# A minibinder against a bacterial GNAT family protein

A phenylalanine near the C-terminus is the only aromatic residue in this binding site on a bacterial GNAT family protein. The site also takes in the target's N-terminal strand and one face of a helix. A structure prediction model supplies every structure and outcome described here, and none is measured.

Target: MLTLTPSTPQDLPHILAAEAADDTAPFILPWPREQHLAAMADPDCAHWAIRQADTGAWLGFVMLFGLNSPHRAIELRRIVCAQKGAGLGRAALQAVMAQAFGPLNAHRLWLDVKTNNARAYHLYRAVGFIEEGVLRDCLREGDGFASLRVMSLLERDPAAQPFRLSC

Starting binder, 74 residues: GDDDYEDITLFFIKEKNRIIAYLYFLEKDENLPSLYIINLDEKEFKEFLKEIKKLSPKEIVEYFKKYGKKYNLN

Modelled complex:
């Protein structure tokens, strides 16, 4: 069972360590401390800690961008789980969907994921994200390039509809 | 029966003055998932966690159906 709560600067050691972890670092570009702090202070961004509900233990973090988009299109910029169980990732994504389609009033929640990140791709598909396409060789990585899948969920989609607030 | 619930997920959103418990699940043979919520204060949340850990997935769904609010658009 997890809780989402706003990140604080005291979470930074956990955030930086999780981005550097062997099972995370191949799939994301780590941010410096100052960039995370800027995101925590930005009203167009949400930076949330994932915590174990009964102990308060830090389990990961989430970042959303574009909270004030005139197009009501919110980006799930980053979701990092320190425990790589399917149950935690699914619950964290559904908690994000609840915030996005509820109080944040998103029409569209979207993300990109490296094409070599099969675990994340399958998880996004399982919670109802739909692939829109592949950005070919859009990232430089060492001596080569990486591609990104773009995926989205719309407020009218079956997986999102329960999270829309009435009135 | 009791195995009619698939992909049940329980999570919490902590706000300044309350915690919102969310139960998200898809009943077998249903096209749309269901969402139930329960609003809790800090005291109720601690007791809720103790009690919910003793419950099966079916009992959790029944608890939310009895004490929670359902949100749907149709």
């Amino acid at each position: 069972m997890l809780t989402l709560t706003p990140s604080t600067p005291q979470d930074l050691p956990h955030i930086l360590a999780a981005e550097a972890a062997d099972d995370t670092a191949p799939f994301i570009l780590p941010w410096p401390r100052e960039q995370h702090l800027a995101a925590m202070a930005d009203p167009d961004c949400a930076h949330w800690a994932i915590r174990q509900a009964d102990t308060g233990a830090w389990l990961g973090f989430v970042m959303l961008f574009g909270l004030n988009s005139p197009h009501r299109a919110i980006e799930l910029r980053r979701i990092v789980c320190a425990q790589k169980g399917a149950g935690l990732g699914r619950a964290a994504l559904q908690a994000v969907m609840a915030q996005a389609f509820g109080p944040l009033n998103a029409h569209r929640l979207w993300l990109d994921v490296k094409t070599n990140n099969a675990r994340a791709y399958h998880l996004y598909r399982a919670v109802g994200f739909i692939e829109e396409g592949v950005l070919r060789d859009c990232l430089r990585e060492g001596d080569g390039f990486a591609s990104l899948r773009v995926m989205s969920l719309l407020e009218r989609d079956p997986a999102a509809q329960p999270f829309r607030l009435s009135c | 029966g009791d195995d009619d619930y698939e992909d049940i997920t329980l999570f919490f959103i902590k706000e300044k003055n309350r915690i919102i418990a969310y139960l998200y699940f898809l009943e077998k043979d249903e096209n749309l998932p269901s969402l139930y919520i329960i609003n809790l204060d800090e005291k109720e949340f601690k007791e809720f966690l103790k009690e919910i850990k003793k419950l099966s997935p079916k009992e959790i769904v029944e608890y939310f159906k009895k004490y929670g609010k359902k949100y749907n658009l149709n």

The binder's first strand pairs with the target's, through backbone hydrogen bonds from F12 and K14 to target L2 and L4. Binder F11 lies against the target helix, while Y24 and L35 meet the phenylalanine, target F163. Each trial mutates the running best, initially this starting design.

1. F12L scores below the starting design. F12, in the binder's first strand, rests against target M1, T3 and A53. Leucine retains the backbone groups needed for strand pairing but may fill this space less well than a flat ring. The variant has no reliably placed complex in which to check this.

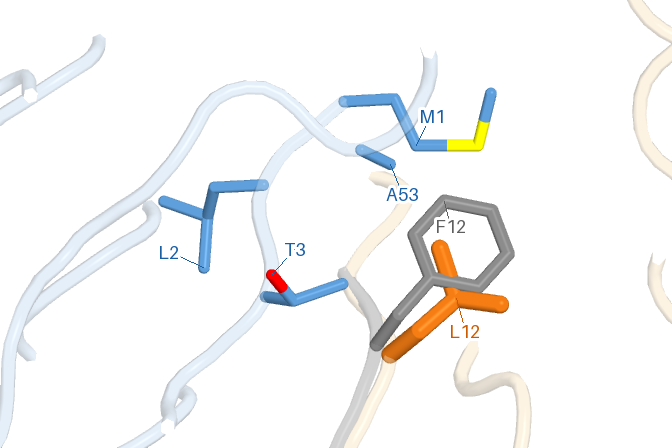
F12L beside target M1, L2, T3 and A53, with the old side chain gray, the new one orange and target residues blue. Throughout, dashed lines are the polar contacts of just the one model drawn; a bond that most other predictions lack is treated as absent in the text.

2. D7L/T9W/L35K is predicted to be strongly deleterious. The first two mutations remove strand 1's salt bridge to target R90 and its hydrogen bond to target Q94. The third puts a charge in strand 3, against nonpolar target P162 and F163. The binder's placement becomes uncertain, and any of the three could be responsible.

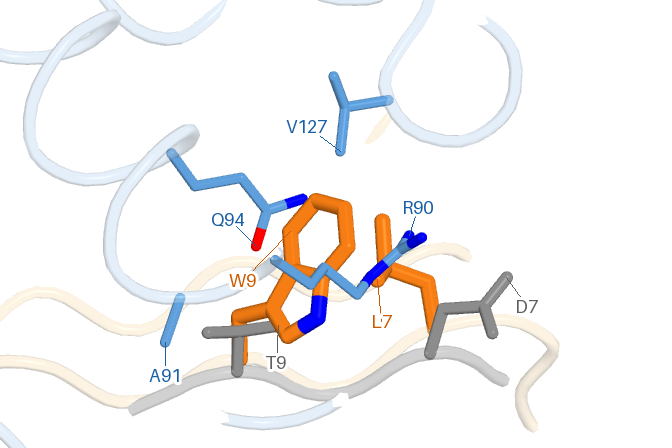
T9W and D7L near target R90, A91, Q94 and V127, with the variant laid onto the earlier pose.

3. D7R/F11P/F12L scores far below the running best. Arginine brings a positive charge toward target R90. Proline removes the F11 ring from target L2, Q94, A95 and A98, and generally fits poorly within a strand. Both probably compound the cost of F12L, although no dependable pose emerges.

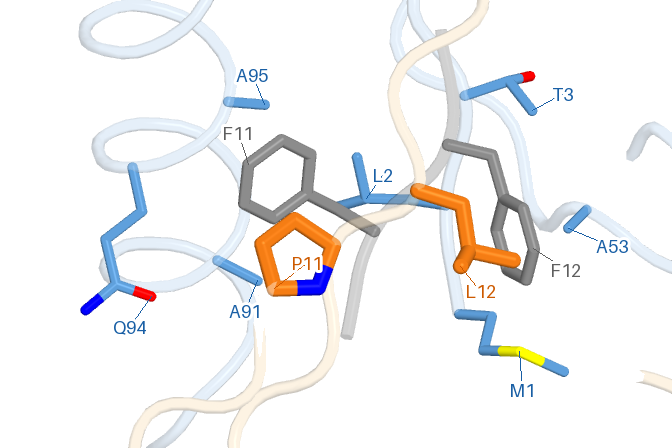
F11P and F12L near target M1, L2, T3, A53, A91, Q94 and A95.

4. F11W/F12Y/Y22F is expected to reduce affinity sharply. All three positions stay aromatic, yet the model cannot settle the complex. A larger ring at 11 or an added hydroxyl at 12 may crowd the paired strands, while Y22, in strand 2 beside target A98, loses its hydroxyl. Their effects cannot be separated.

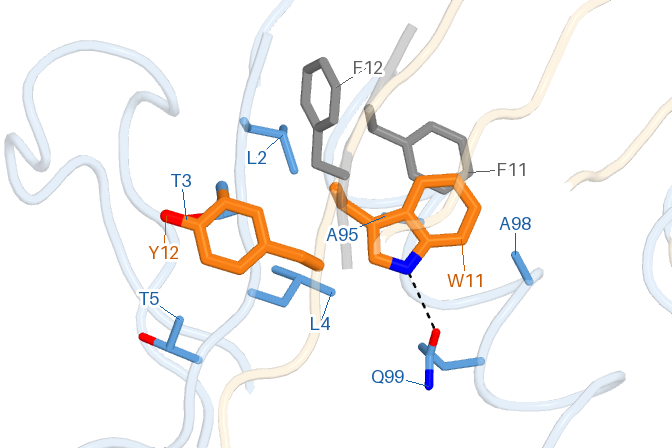
F11W and F12Y near target L2, T3, L4, T5, A95, A98 and Q99.

5. L35A scores far above the starting design and becomes the running best. Alanine keeps leucine's contacts with target P162 and F163. Binder F11 and Y22 now also reach F163, and K14 gains a backbone hydrogen bond to target T5. The smaller side chain plausibly lets the binder's sheet settle more closely around the target's ring.

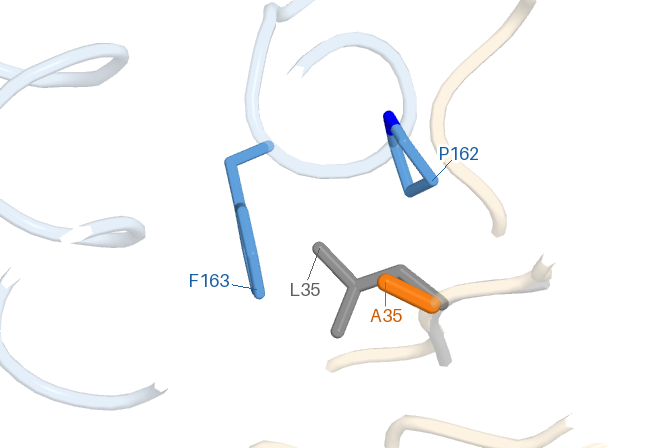
L35A beside target P162 and F163.

6. Y22L/A35S/L49P is predicted to be highly deleterious. It takes an aromatic ring away from target A98 and F163 and makes position 35 polar. It also places proline in the binder's first helix, where L49 covers target M1 and A53. Helix disruption is a reasonable suspect, but the complex is too uncertain to assign a cause.

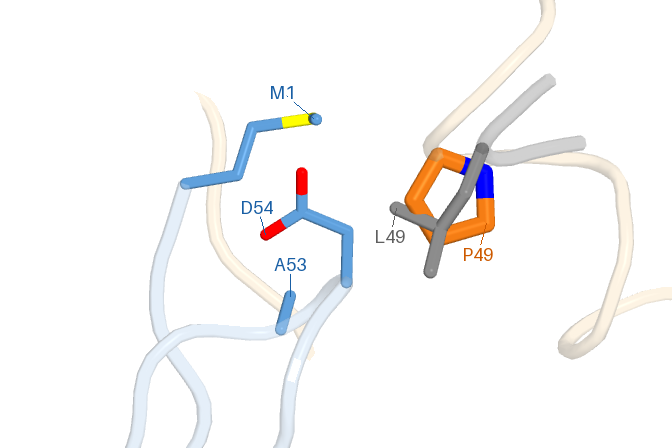
L49P near target M1, A53 and D54.

7. L32E is predicted to be neutral and is not retained. This binder loop position only grazes target P158 as leucine, and P158 and Q161 as glutamate. Binder F45 picks up a contact with target A53, to no evident benefit. Position 32 seems peripheral enough to accept either chemistry.

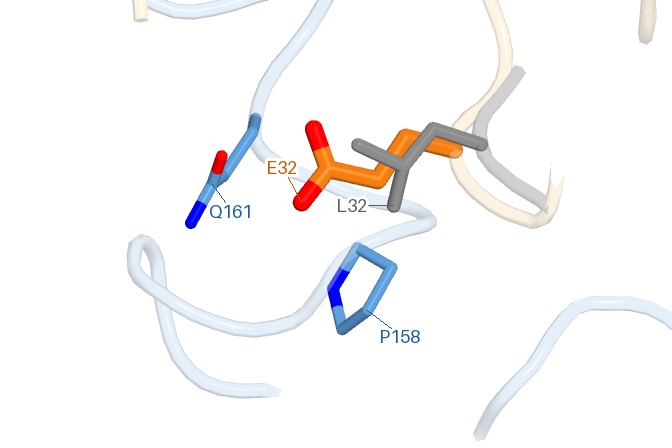
L32E near target P158 and Q161.

8. D7E/F12Q/Y22F scores far below the running best and yields no trustworthy pose. Glutamate preserves the negative charge facing target R90, whereas glutamine replaces the ring over target M1, T3 and A53 with a polar group. Losing that ring would fit trial 1, but the other two mutations may contribute.

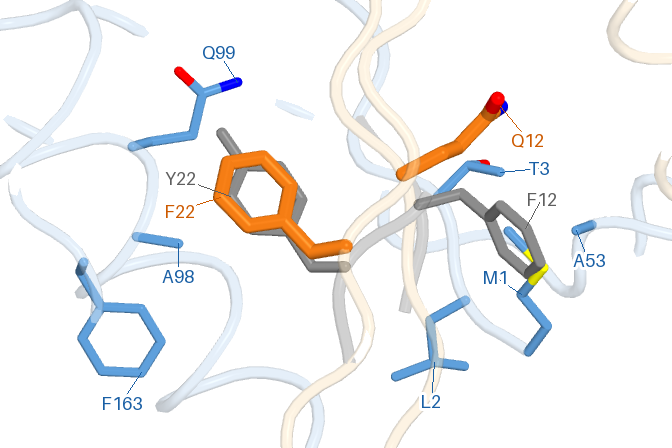
F12Q and Y22F near target M1, L2, T3, A53, A98, Q99 and F163.

9. D7R alone is expected to reduce affinity. The binder's arginine still touches target R90, but a salt bridge gives way to two positive charges in close proximity. Lost attraction and added repulsion are the likely explanation.

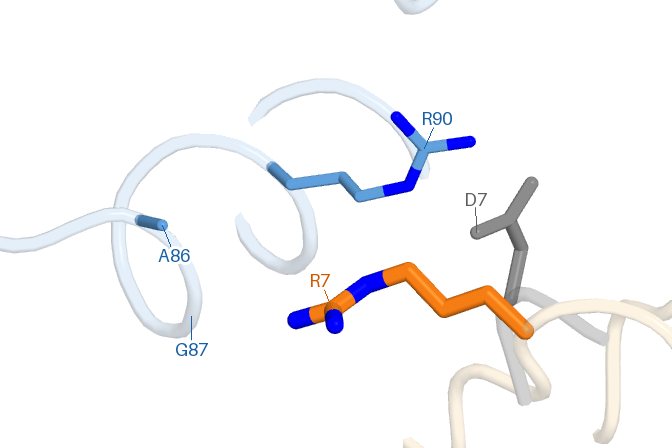
D7R near target A86, G87 and R90.

10. D7E/L32E/L73E scores above the running best and replaces it, with L35A still in place. The longer E7 keeps the salt bridge to target R90 and adds a hydrogen bond to target Q94. E32 brushes target Q161, and E73, in the binder's tail, brushes target S166 where leucine had no consistent partner. Nearby, binder Y71 gains contact with target G102, and N72 hydrogen-bonds to the S166 backbone. L32E was neutral alone, which points toward the other two mutations without isolating either.

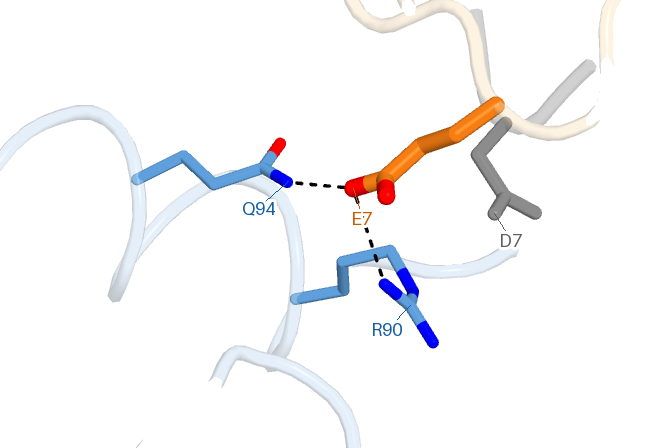
D7E beside target R90 and Q94.

11. Y71L is expected to enhance affinity and is carried forward. In the binder's tail, tyrosine spreads across target G102, F163, R164 and L165. Leucine keeps only F163, while neighboring N72 gains contact with target R164. A compact hydrophobic group may suit the ring while allowing the tail to lie better along the target.

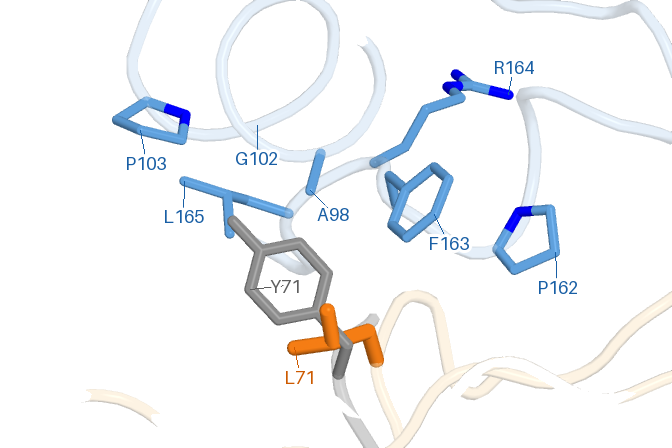
Y71L among target A98, G102, P103, P162, F163, R164 and L165.

12. G1S scores level with the running best, which stays unchanged. Neither residue at the binder's N-terminus keeps any contact with the target. A hydrogen bond appears between binder Y22 and target Q99, with no clear link to the mutation.

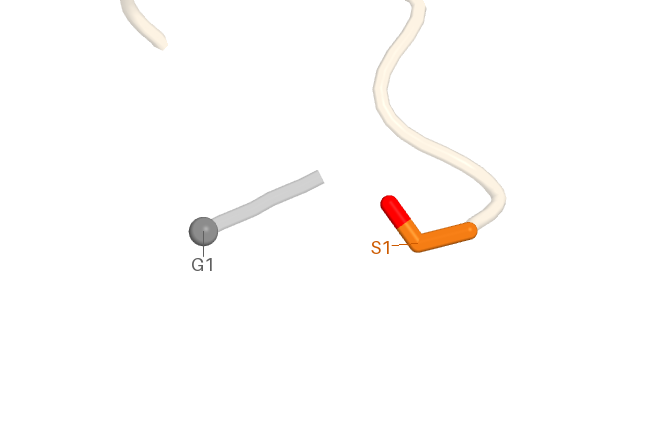
G1S, with the old binder laid onto the new pose and no target residue close enough to draw.

13. E7R/S34T/A35Q is expected to reduce affinity greatly, and the pose becomes unreliable. Arginine gives up the acid that engages target R90 and Q94. In strand 3, threonine adds a branch at the edge of target P162, and glutamine puts polar bulk against P162 and F163. Trials 9 and 5 suggest that charge reversal and crowding could both matter.

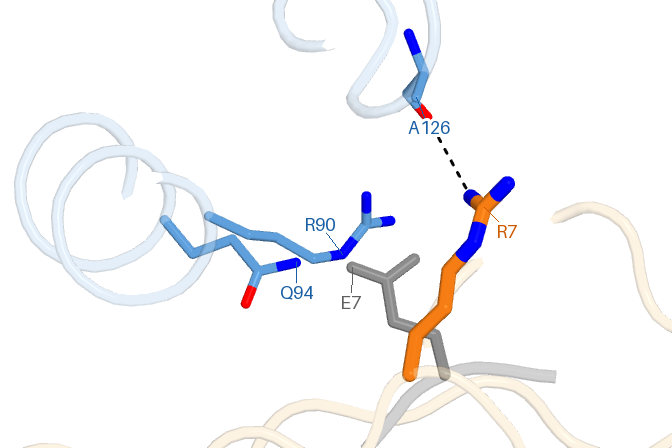
E7R near target R90, Q94 and A126.

14. L10F/E15A/K53E is predicted to be severely deleterious. In strand 1, F10 touches target M1 as leucine did, but A15 no longer reaches target P6. In helix 1, E53 loses lysine's contact with target M1 and its salt bridge to target D54. Binder T9 gains packing against target Q94, while E7 loses its hydrogen bond there. The losses probably add up, though none is tested alone.

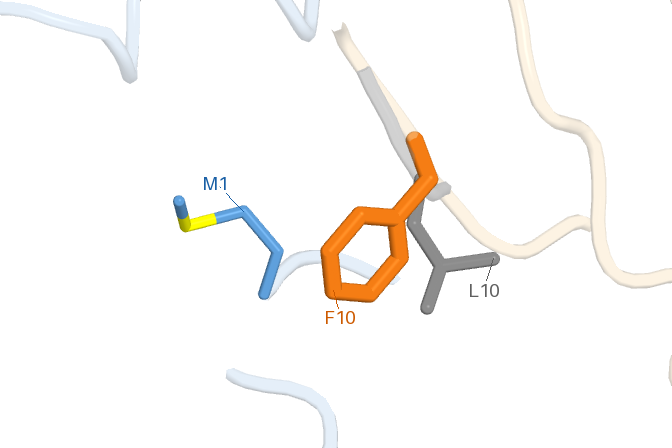
L10F beside target M1.

15. L71N scores below the running best. Asparagine trades leucine's packing on target F163 for hydrogen bonds to the backbone of target P162, F163 and R164. Binder N72 loses its hydrogen bond to target Q161 and its packing on P162 and R164, although K53 gains contact with target D54. The new bonds apparently fail to repay the lost hydrophobic contact and the disturbed tail.

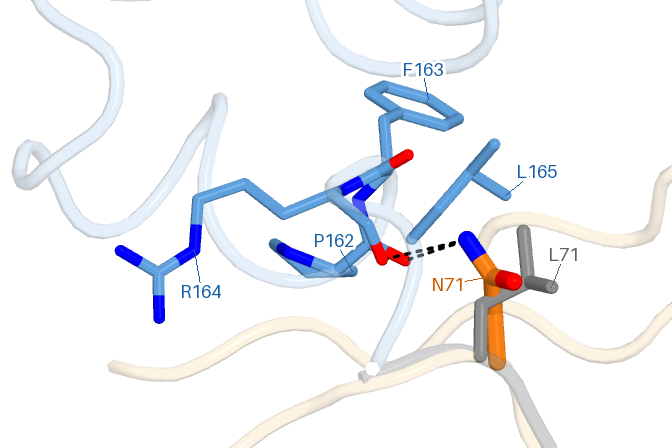
L71N near target P162, F163, R164 and L165.

The best design overall comes from trial 11 and carries D7E/L32E/L35A/Y71L/L73E. It scores far above the start, and its interface is predicted with confidence.

Final binder: GDDDYEEITLFFIKEKNRIIAYLYFLEKDENEPSAYIINLDEKEFKEFLKEIKKLSPKEIVEYFKKYGKKLNEN

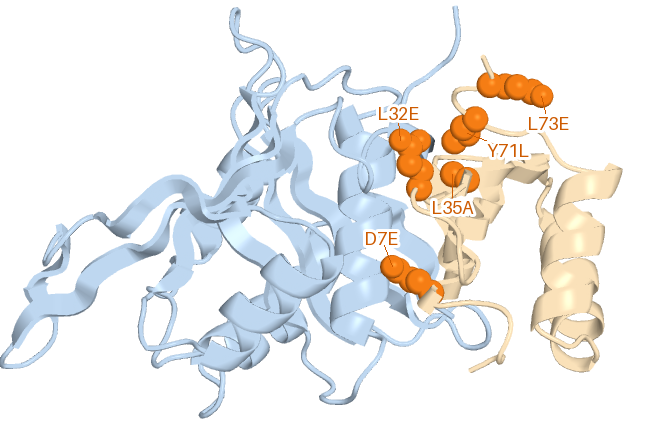
The final complex, with the target pale blue, the binder pale orange and side chains that differ from the start as orange spheres.

The predictions favor a binder that pairs with the target's N-terminal strand and surrounds target F163. Along the binder's first strand, they favor an acid at 7 facing target R90 and phenylalanine over leucine at 12. Around F163, they favor alanine at 35 and leucine at 71, beside the rings of F11, Y22 and Y24. The best model also uses binder T9 against target Q94, K53 against target D54, L49 over target M1 and N72 along the target's C-terminal backbone, though none of these is tested singly.

Binder positions 1 and 32 appear tolerant. The predictions disfavor a positive charge at 7, leucine's bulk at 35, and either tyrosine or asparagine at 71. Proline at 11 or 49 and polar residues at 12 or 35 also look best avoided, with the caveat that each appears only alongside other mutations.